Nanobody designs against a Burkholderiales prolyl hydroxylase family protein

Target sequence: MYYPTGAGSEPHHDYLAPTNAANRESIARSGQRVSTLVTYLNDVPEGGQTVFPQLGLAVSPIRGNACYFEYGDGKGGVDARSLHASAAVIRGEKWVMTKWMRERRFVAAGSQNSIR

Starting nanobody, numbered sequentially along its chain: QVQLQESGGGLVQAGGSLRLSCAASGGTISRLDMAWFRQAPGKAREFAAGIFWVGGFTDYEDSVKGRFTISRDNAKNTMYLQMNSLKPEDTAVYYCAAKRAPPVYRLGREEQYDYWGKGTQVTVSS

Structure prediction before any mutation:
Amino acid sequence: MYYPTGAGSEPHHDYLAPTNAANRESIARSGQRVSTLVTYLNDVPEGGQTVFPQLGLAVSPIRGNACYFEYGDGKGGVDARSLHASAAVIRGEKWVMTKWMRERRFVAAGSQNSIR
Amino acid sequence: QVQLQESGGGLVQAGGSLRLSCAASGGTISRLDMAWFRQAPGKAREFAAGIFWVGGFTDYEDSVKGRFTISRDNAKNTMYLQMNSLKPEDTAVYYCAAKRAPPVYRLGREEQYDYWGKGTQVTVSS
């Protein structure tokens, strides 16, 4: 993921809402997203924090650091505390690697030919 | 180097409103996280409201959420706390505080704040 100077994101959840066909297909194929790992690939001179407003928490983008969060509420919904945004990059640019972990859907590889 | 001065405190009846101001001098607040802390008589100082410099995101202690609103005006170098529906339990000395952003930080962590005002008294009568 790349954020040029001036770029950021609105507050959001990484949980896939089943409100469009692409999300419903993704959930059906690979399961719902359950957690996120954000790895910061570079230092951002100014701005670009990952902010969790419901927690009053911010994480500055420092090369090699990572931010991990889970968003299940234990009842099949999303934990409101996982709401997050990327604050605008004021100076420089921001590169992150994002990994979304999914609930497991498939059996082990030794039985792949029996799944159609 | 940054100096903070609170104003707007005073005596108000329960249910009333006050607006606190925190004027800064000796430096700009545009890159500072800011917060209001309060200390009731005989109690430890505690977080009330905070605002991140990035994106203007805010956080509130549960007991003031919905009644207090923190805001900032970088052009006037001033932070505000609008306090509505005041209760006798809100009686305290209110301090403004400011800090630069460390790598991982929370608005409510008192020990992370570098600059503090001298406080302004708010008294809510029943």

All structures and effects described here were computed, and none was measured.

The first design made Y105→T + G108→S in the nanobody's CDR3, and predicted affinity increased sharply. Like the tyrosine, T105 lay against target A58 and formed a hydrogen bond with it through both backbones, a link that needs no particular side chain. Position 108 had no stable contact with the target before or after. Serine may have stiffened the loop, but the contacts did not explain the gain. This design became the parent.

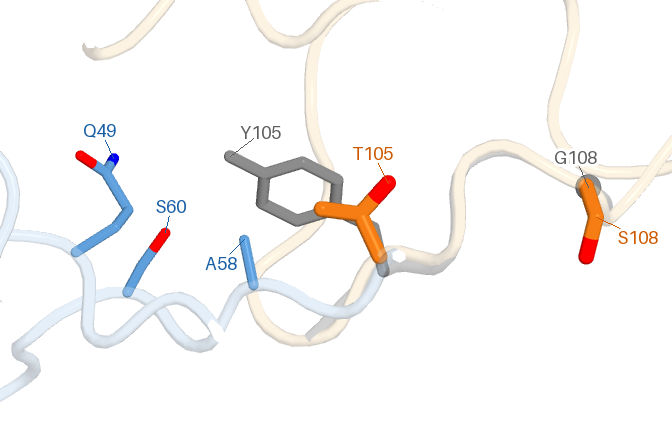
Y105→T + G108→S near target Q49, A58 and S60, with old side chains in gray, new ones in orange and target residues in blue. In every panel, a dashed line is a polar contact in that particular model; the text goes by what most predictions agree on, which may be fewer bonds.

With F52→D + D59→P + P103→D, computed binding went down steeply. In the parent, CDR2 residue F52 covered target V51, G56, L57 and A58, and D59 touched G56. In CDR3, P103 paired with the backbone of target S60 and rested on I62. The variant could not be placed reliably. Putting charges against these nonpolar surfaces was a plausible cause, as was proline distorting the backbone at 59.

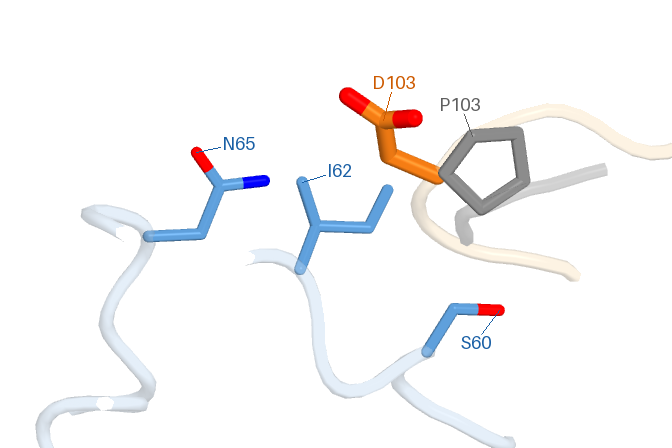
P103→D near target S60, I62 and N65.

R31→N + V54→W + F57→W decreased predicted affinity. The neutral asparagine in CDR1 lost the salt bridge from R31 to target E46, though binder W53 now leaned on that glutamate. In CDR2, W54 kept the valine's contacts with target Q49 and A87 and added V51 and A58, while W57 added P11 to V51, P53 and A85. The larger rings touched more of the target without improving the design as a whole.

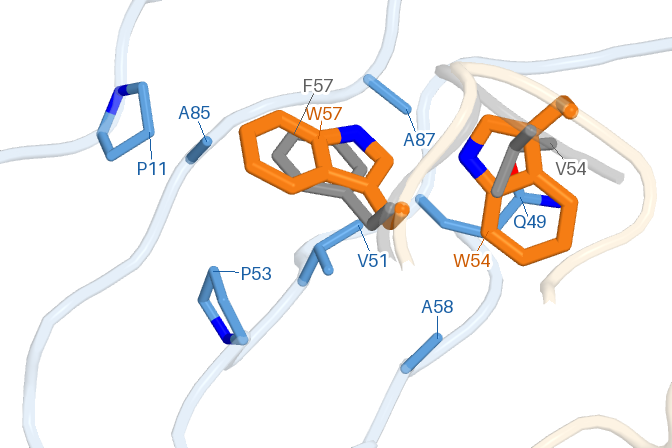
F57→W + V54→W among target P11, Q49, V51, P53, A58, A85 and A87.

Computed binding also went down for A101→P + T105→Y. Position 101 made no lasting target contact as either residue, and Y105 met target A58 just as the threonine had. The contacts left the loss unexplained, although proline might have constrained CDR3 unfavorably.

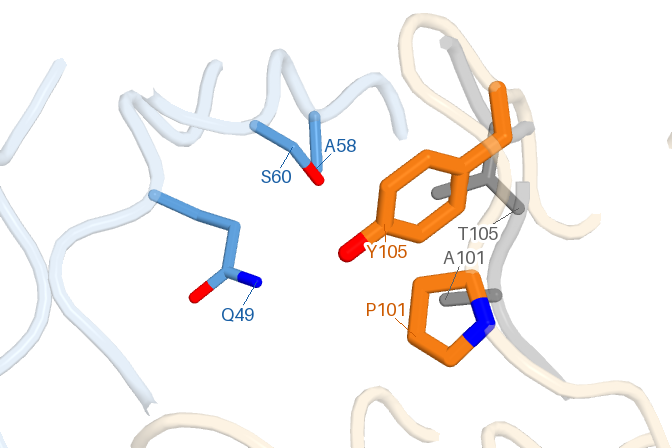
T105→Y + A101→P near target Q49, A58 and S60.

R31→N + V54→A + P103→L brought a large decrease in predicted affinity, and the binding mode became uncertain. The changes removed the charge that paired with target E46, shortened the side chain resting on Q49 and A87, and replaced the rigid proline beside S60 and I62. Any of these could have contributed.

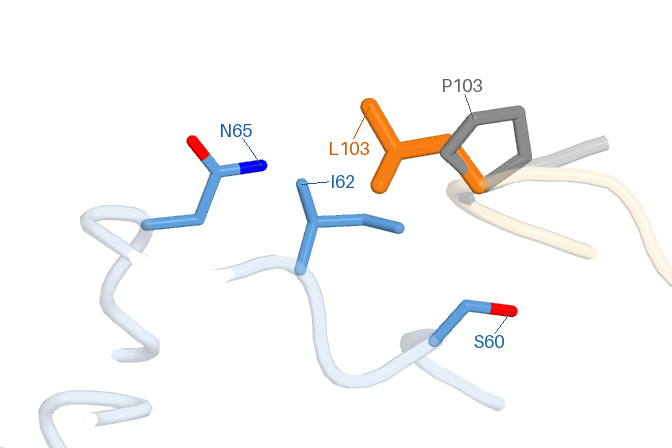
P103→L near target S60, I62 and N65.

For F52→L + F57→R + D59→N, computed binding went far down, again with no dependable model of the complex. The parent's two phenylalanines shared target V51, with F52 extending to G56, L57 and A58 and F57 to P53 and A85. A smaller leucine and a charged arginine probably suited this hydrophobic patch poorly. The effect of neutralizing D59, beside target G56, could not be separated.

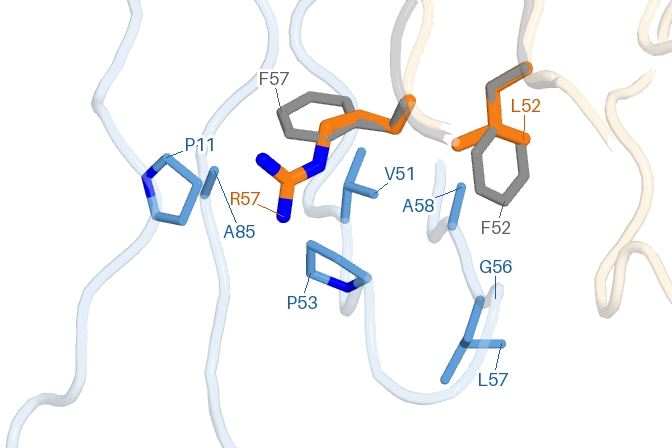
F57→R + F52→L laid onto the parent's pose, with target P11, V51, P53, G56, L57, A58 and A85.

Predicted affinity decreased greatly with R31→L + F52→L + W53→L. L31 lost the salt bridge to target E46, L52 reached only G56, and L53 gave up the tryptophan's contact with I90. Binder F57 also left target A85, while L107 settled against G56. Leucine is hydrophobic, but it apparently lacked the reach and flat face of the aromatic rings.

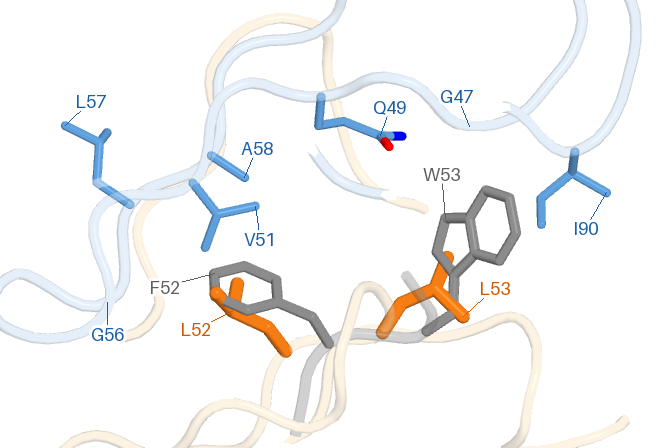
F52→L + W53→L with target G47, Q49, V51, G56, L57, A58 and I90.

S30→R + P102→R + T105→Y sent computed binding sharply down, and no trustworthy pose emerged. In the parent, S30 had no regular target contact, P102 only grazed target S60, and T105 sat against A58. These modest contacts offered no clear reason for so large a loss. The first design was still the parent.

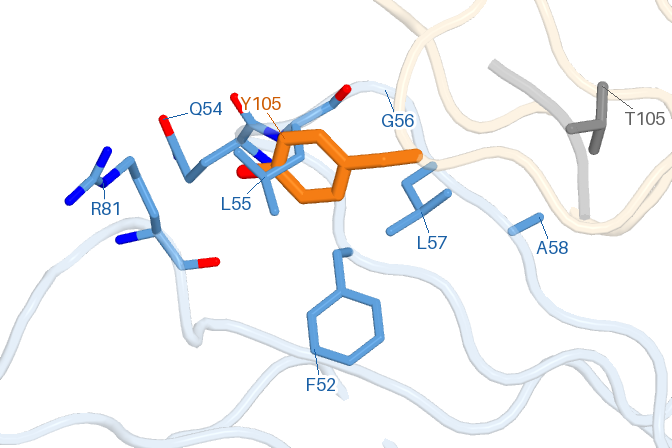
T105→Y laid onto the parent's pose, with target F52, Q54, L55, G56, L57, A58 and R81.

Predicted affinity increased with S30→R + R31→G + R106→L. R30, like the serine, held no stable contact. G31 only brushed target E46, but binder W53 now hydrogen-bonded to it, perhaps making up for the lost salt bridge. In CDR3, L106 lost the arginine's hydrogen bond to the target L55 backbone and stayed against L57, a natural partner for a nonpolar side chain. The backbone of binder P102 gained a hydrogen bond to target S60, while F57 moved off A85 and T105 stopped packing against A58. All three changes were carried forward in the new parent.

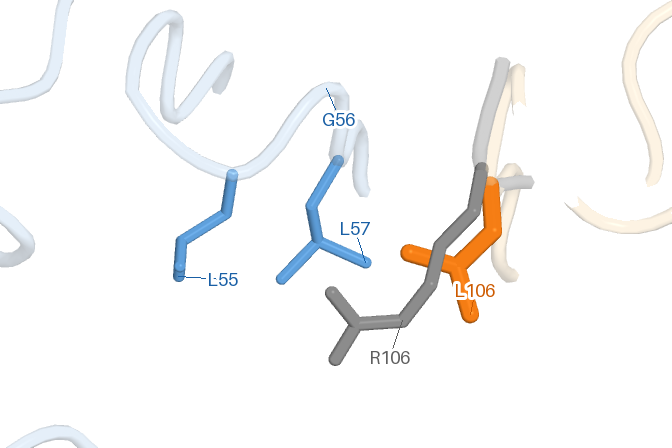
R106→L beside target L55, G56 and L57.

F57→Y + K99→Q + L106→P decreased predicted affinity substantially. Y57 kept the phenylalanine's contacts with target P11, V51 and P53, and CDR3 position 99 had no steady partner either way. P106 merely skimmed target G56 and L57, where leucine had packed against L57. That loss, or proline's strain on the loop, may have mattered. A new salt bridge from binder R30 to target E46 did not compensate.

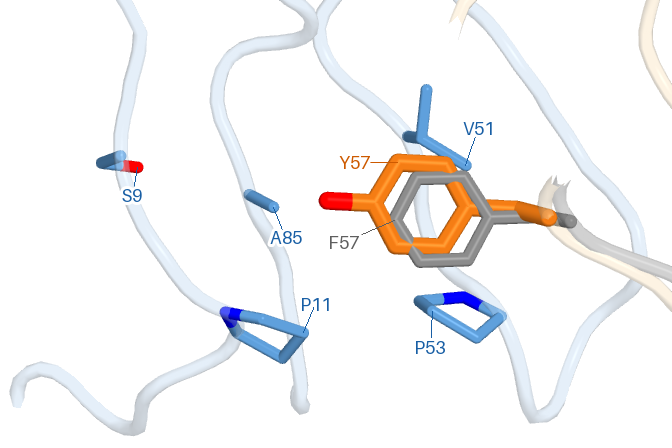
F57→Y with target S9, P11, V51, P53 and A85.

Computed binding went up with K99→M + P102→R + T105→Y. M99 made no persistent target contact, and R102 kept the backbone hydrogen bond to target S60. Y105 retained its backbone pairing with A58 and laid its side chain against Q49 and A58, while binder F57 regained A85. The added packing may have helped, but P102→R and T105→Y had both appeared in poorer designs, so their value seemed to depend on the surrounding sequence. This design became the parent.

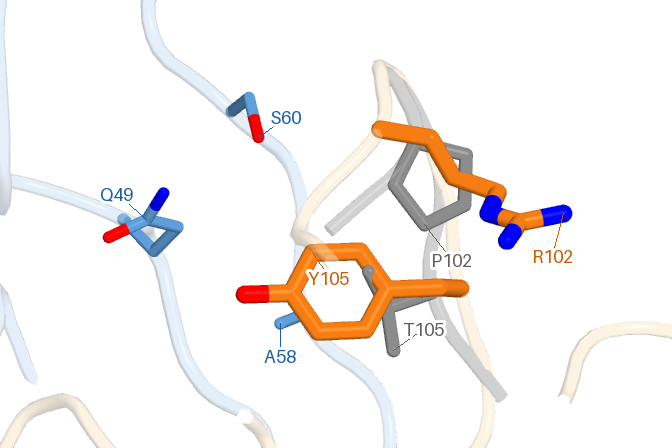
T105→Y + P102→R near target Q49, A58 and S60.

F52→L + V104→L produced a large drop in predicted affinity. L52 kept target V51 but lost G56, L57 and A58. In CDR3, L104 packed against target L57, which valine had only grazed, and Y105 lost Q49. As with the earlier leucine at 52, poorer coverage of the target strand was the likeliest explanation.

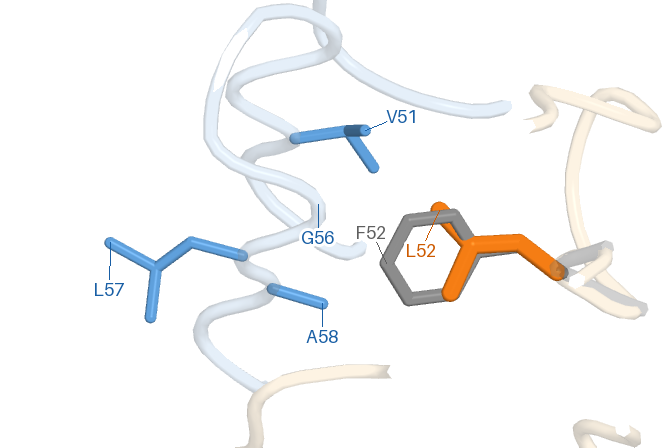
F52→L with target V51, G56, L57 and A58.

After F52→Y + F57→V + L106→E, computed binding went down heavily and the nanobody's position was unresolved. The changes added a hydroxyl to the ring over target V51 and G56 to A58, shrank the side chain covering P11, V51, P53 and A85, and put a charge beside L57. Each plausibly weakened hydrophobic packing.

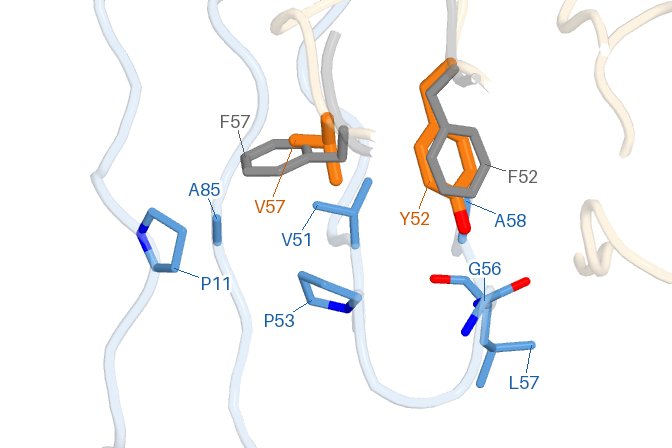
F52→Y + F57→V with target P11, V51, P53, G56, L57, A58 and A85.

G31→K + F52→Y + L107→N gave a steep decrease in predicted affinity. K31 formed a salt bridge with target E46, but binder W53 lost its hydrogen bond there. Y52 hydrogen-bonded to the backbone of target G56 and L57 and no longer packed against L57. In CDR3, N107 kept the backbone pairing with G56 and also pressed against it. Binder V54 lost target Q49, and F57 exchanged P53 for A87. The new polar bonds seemed to come at the cost of the fit across CDR2.

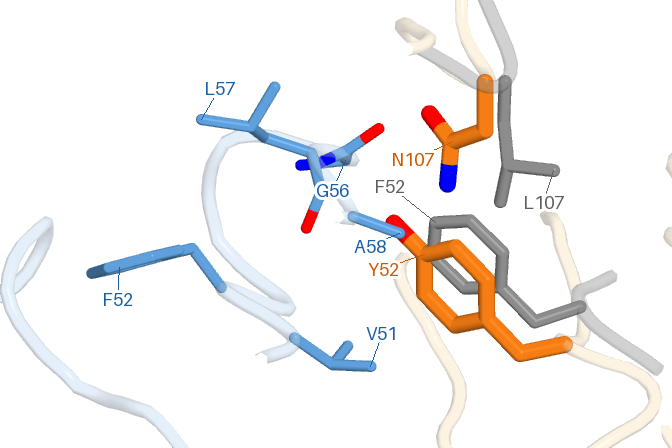
F52→Y + L107→N with target V51, F52, G56, L57 and A58.

With P103→Y + Y105→N + L106→Q, computed binding went down. Y103 kept the proline's links to target S60 and I62, reached V59 and N65, and hydrogen-bonded to the A66 backbone. N105 held the backbone pairing with A58 but lost the packing against Q49 and A58. Q106 stayed on target L57 and bonded to the L55 backbone, and binder V104 also settled on L57. The additions may not have repaid the loss of the ring at 105 and of proline's rigidity at 103.

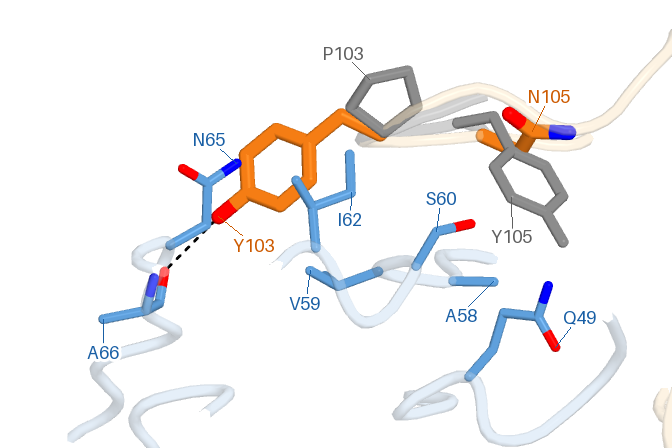
P103→Y + Y105→N with target Q49, A58, V59, S60, I62, N65 and A66.

The best design was the parent formed by K99→M + P102→R + T105→Y. It differed from the start by S30→R + R31→G + K99→M + P102→R + R106→L + G108→S, with much higher predicted affinity and a confidently modelled interface.

Its sequence: QVQLQESGGGLVQAGGSLRLSCAASGGTIRGLDMAWFRQAPGKAREFAAGIFWVGGFTDYEDSVKGRFTISRDNAKNTMYLQMNSLKPEDTAVYYCAAMRARPVYLLSREEQYDYWGKGTQVTVSS

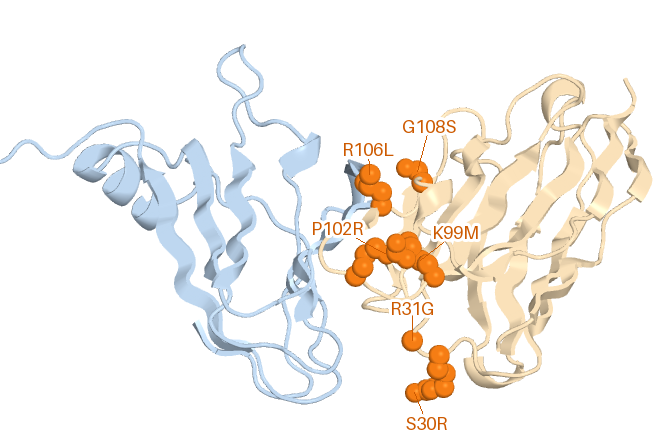
The final complex, with the target in pale blue, the binder in pale orange and side chains that differ from the start as orange spheres.

The predictions favored a hydrophobic CDR2 face, with binder F52 over target V51, G56, L57 and A58, F57 over P11, V51, P53 and A85, and compact V54 against Q49 and A87. W53 both covered target I90 and hydrogen-bonded to E46, where a salt bridge was dispensable. They also favored a CDR3 whose backbone followed the target strand, with R102 and P103 bonding to S60, Y105 to A58 and L107 to G56. Nonpolar P103 and L106 suited target I62 and L57, while either threonine or tyrosine could serve at 105, depending on context.

The predictions argued against replacing binder F52, even with leucine or tyrosine, and against replacing F57 or P103 or putting proline or glutamate at 106. Extra bulk or extra hydrogen bonds did not reliably raise computed binding. Because every design combined several changes, these preferences were inferred from patterns, and no single change was shown to be responsible.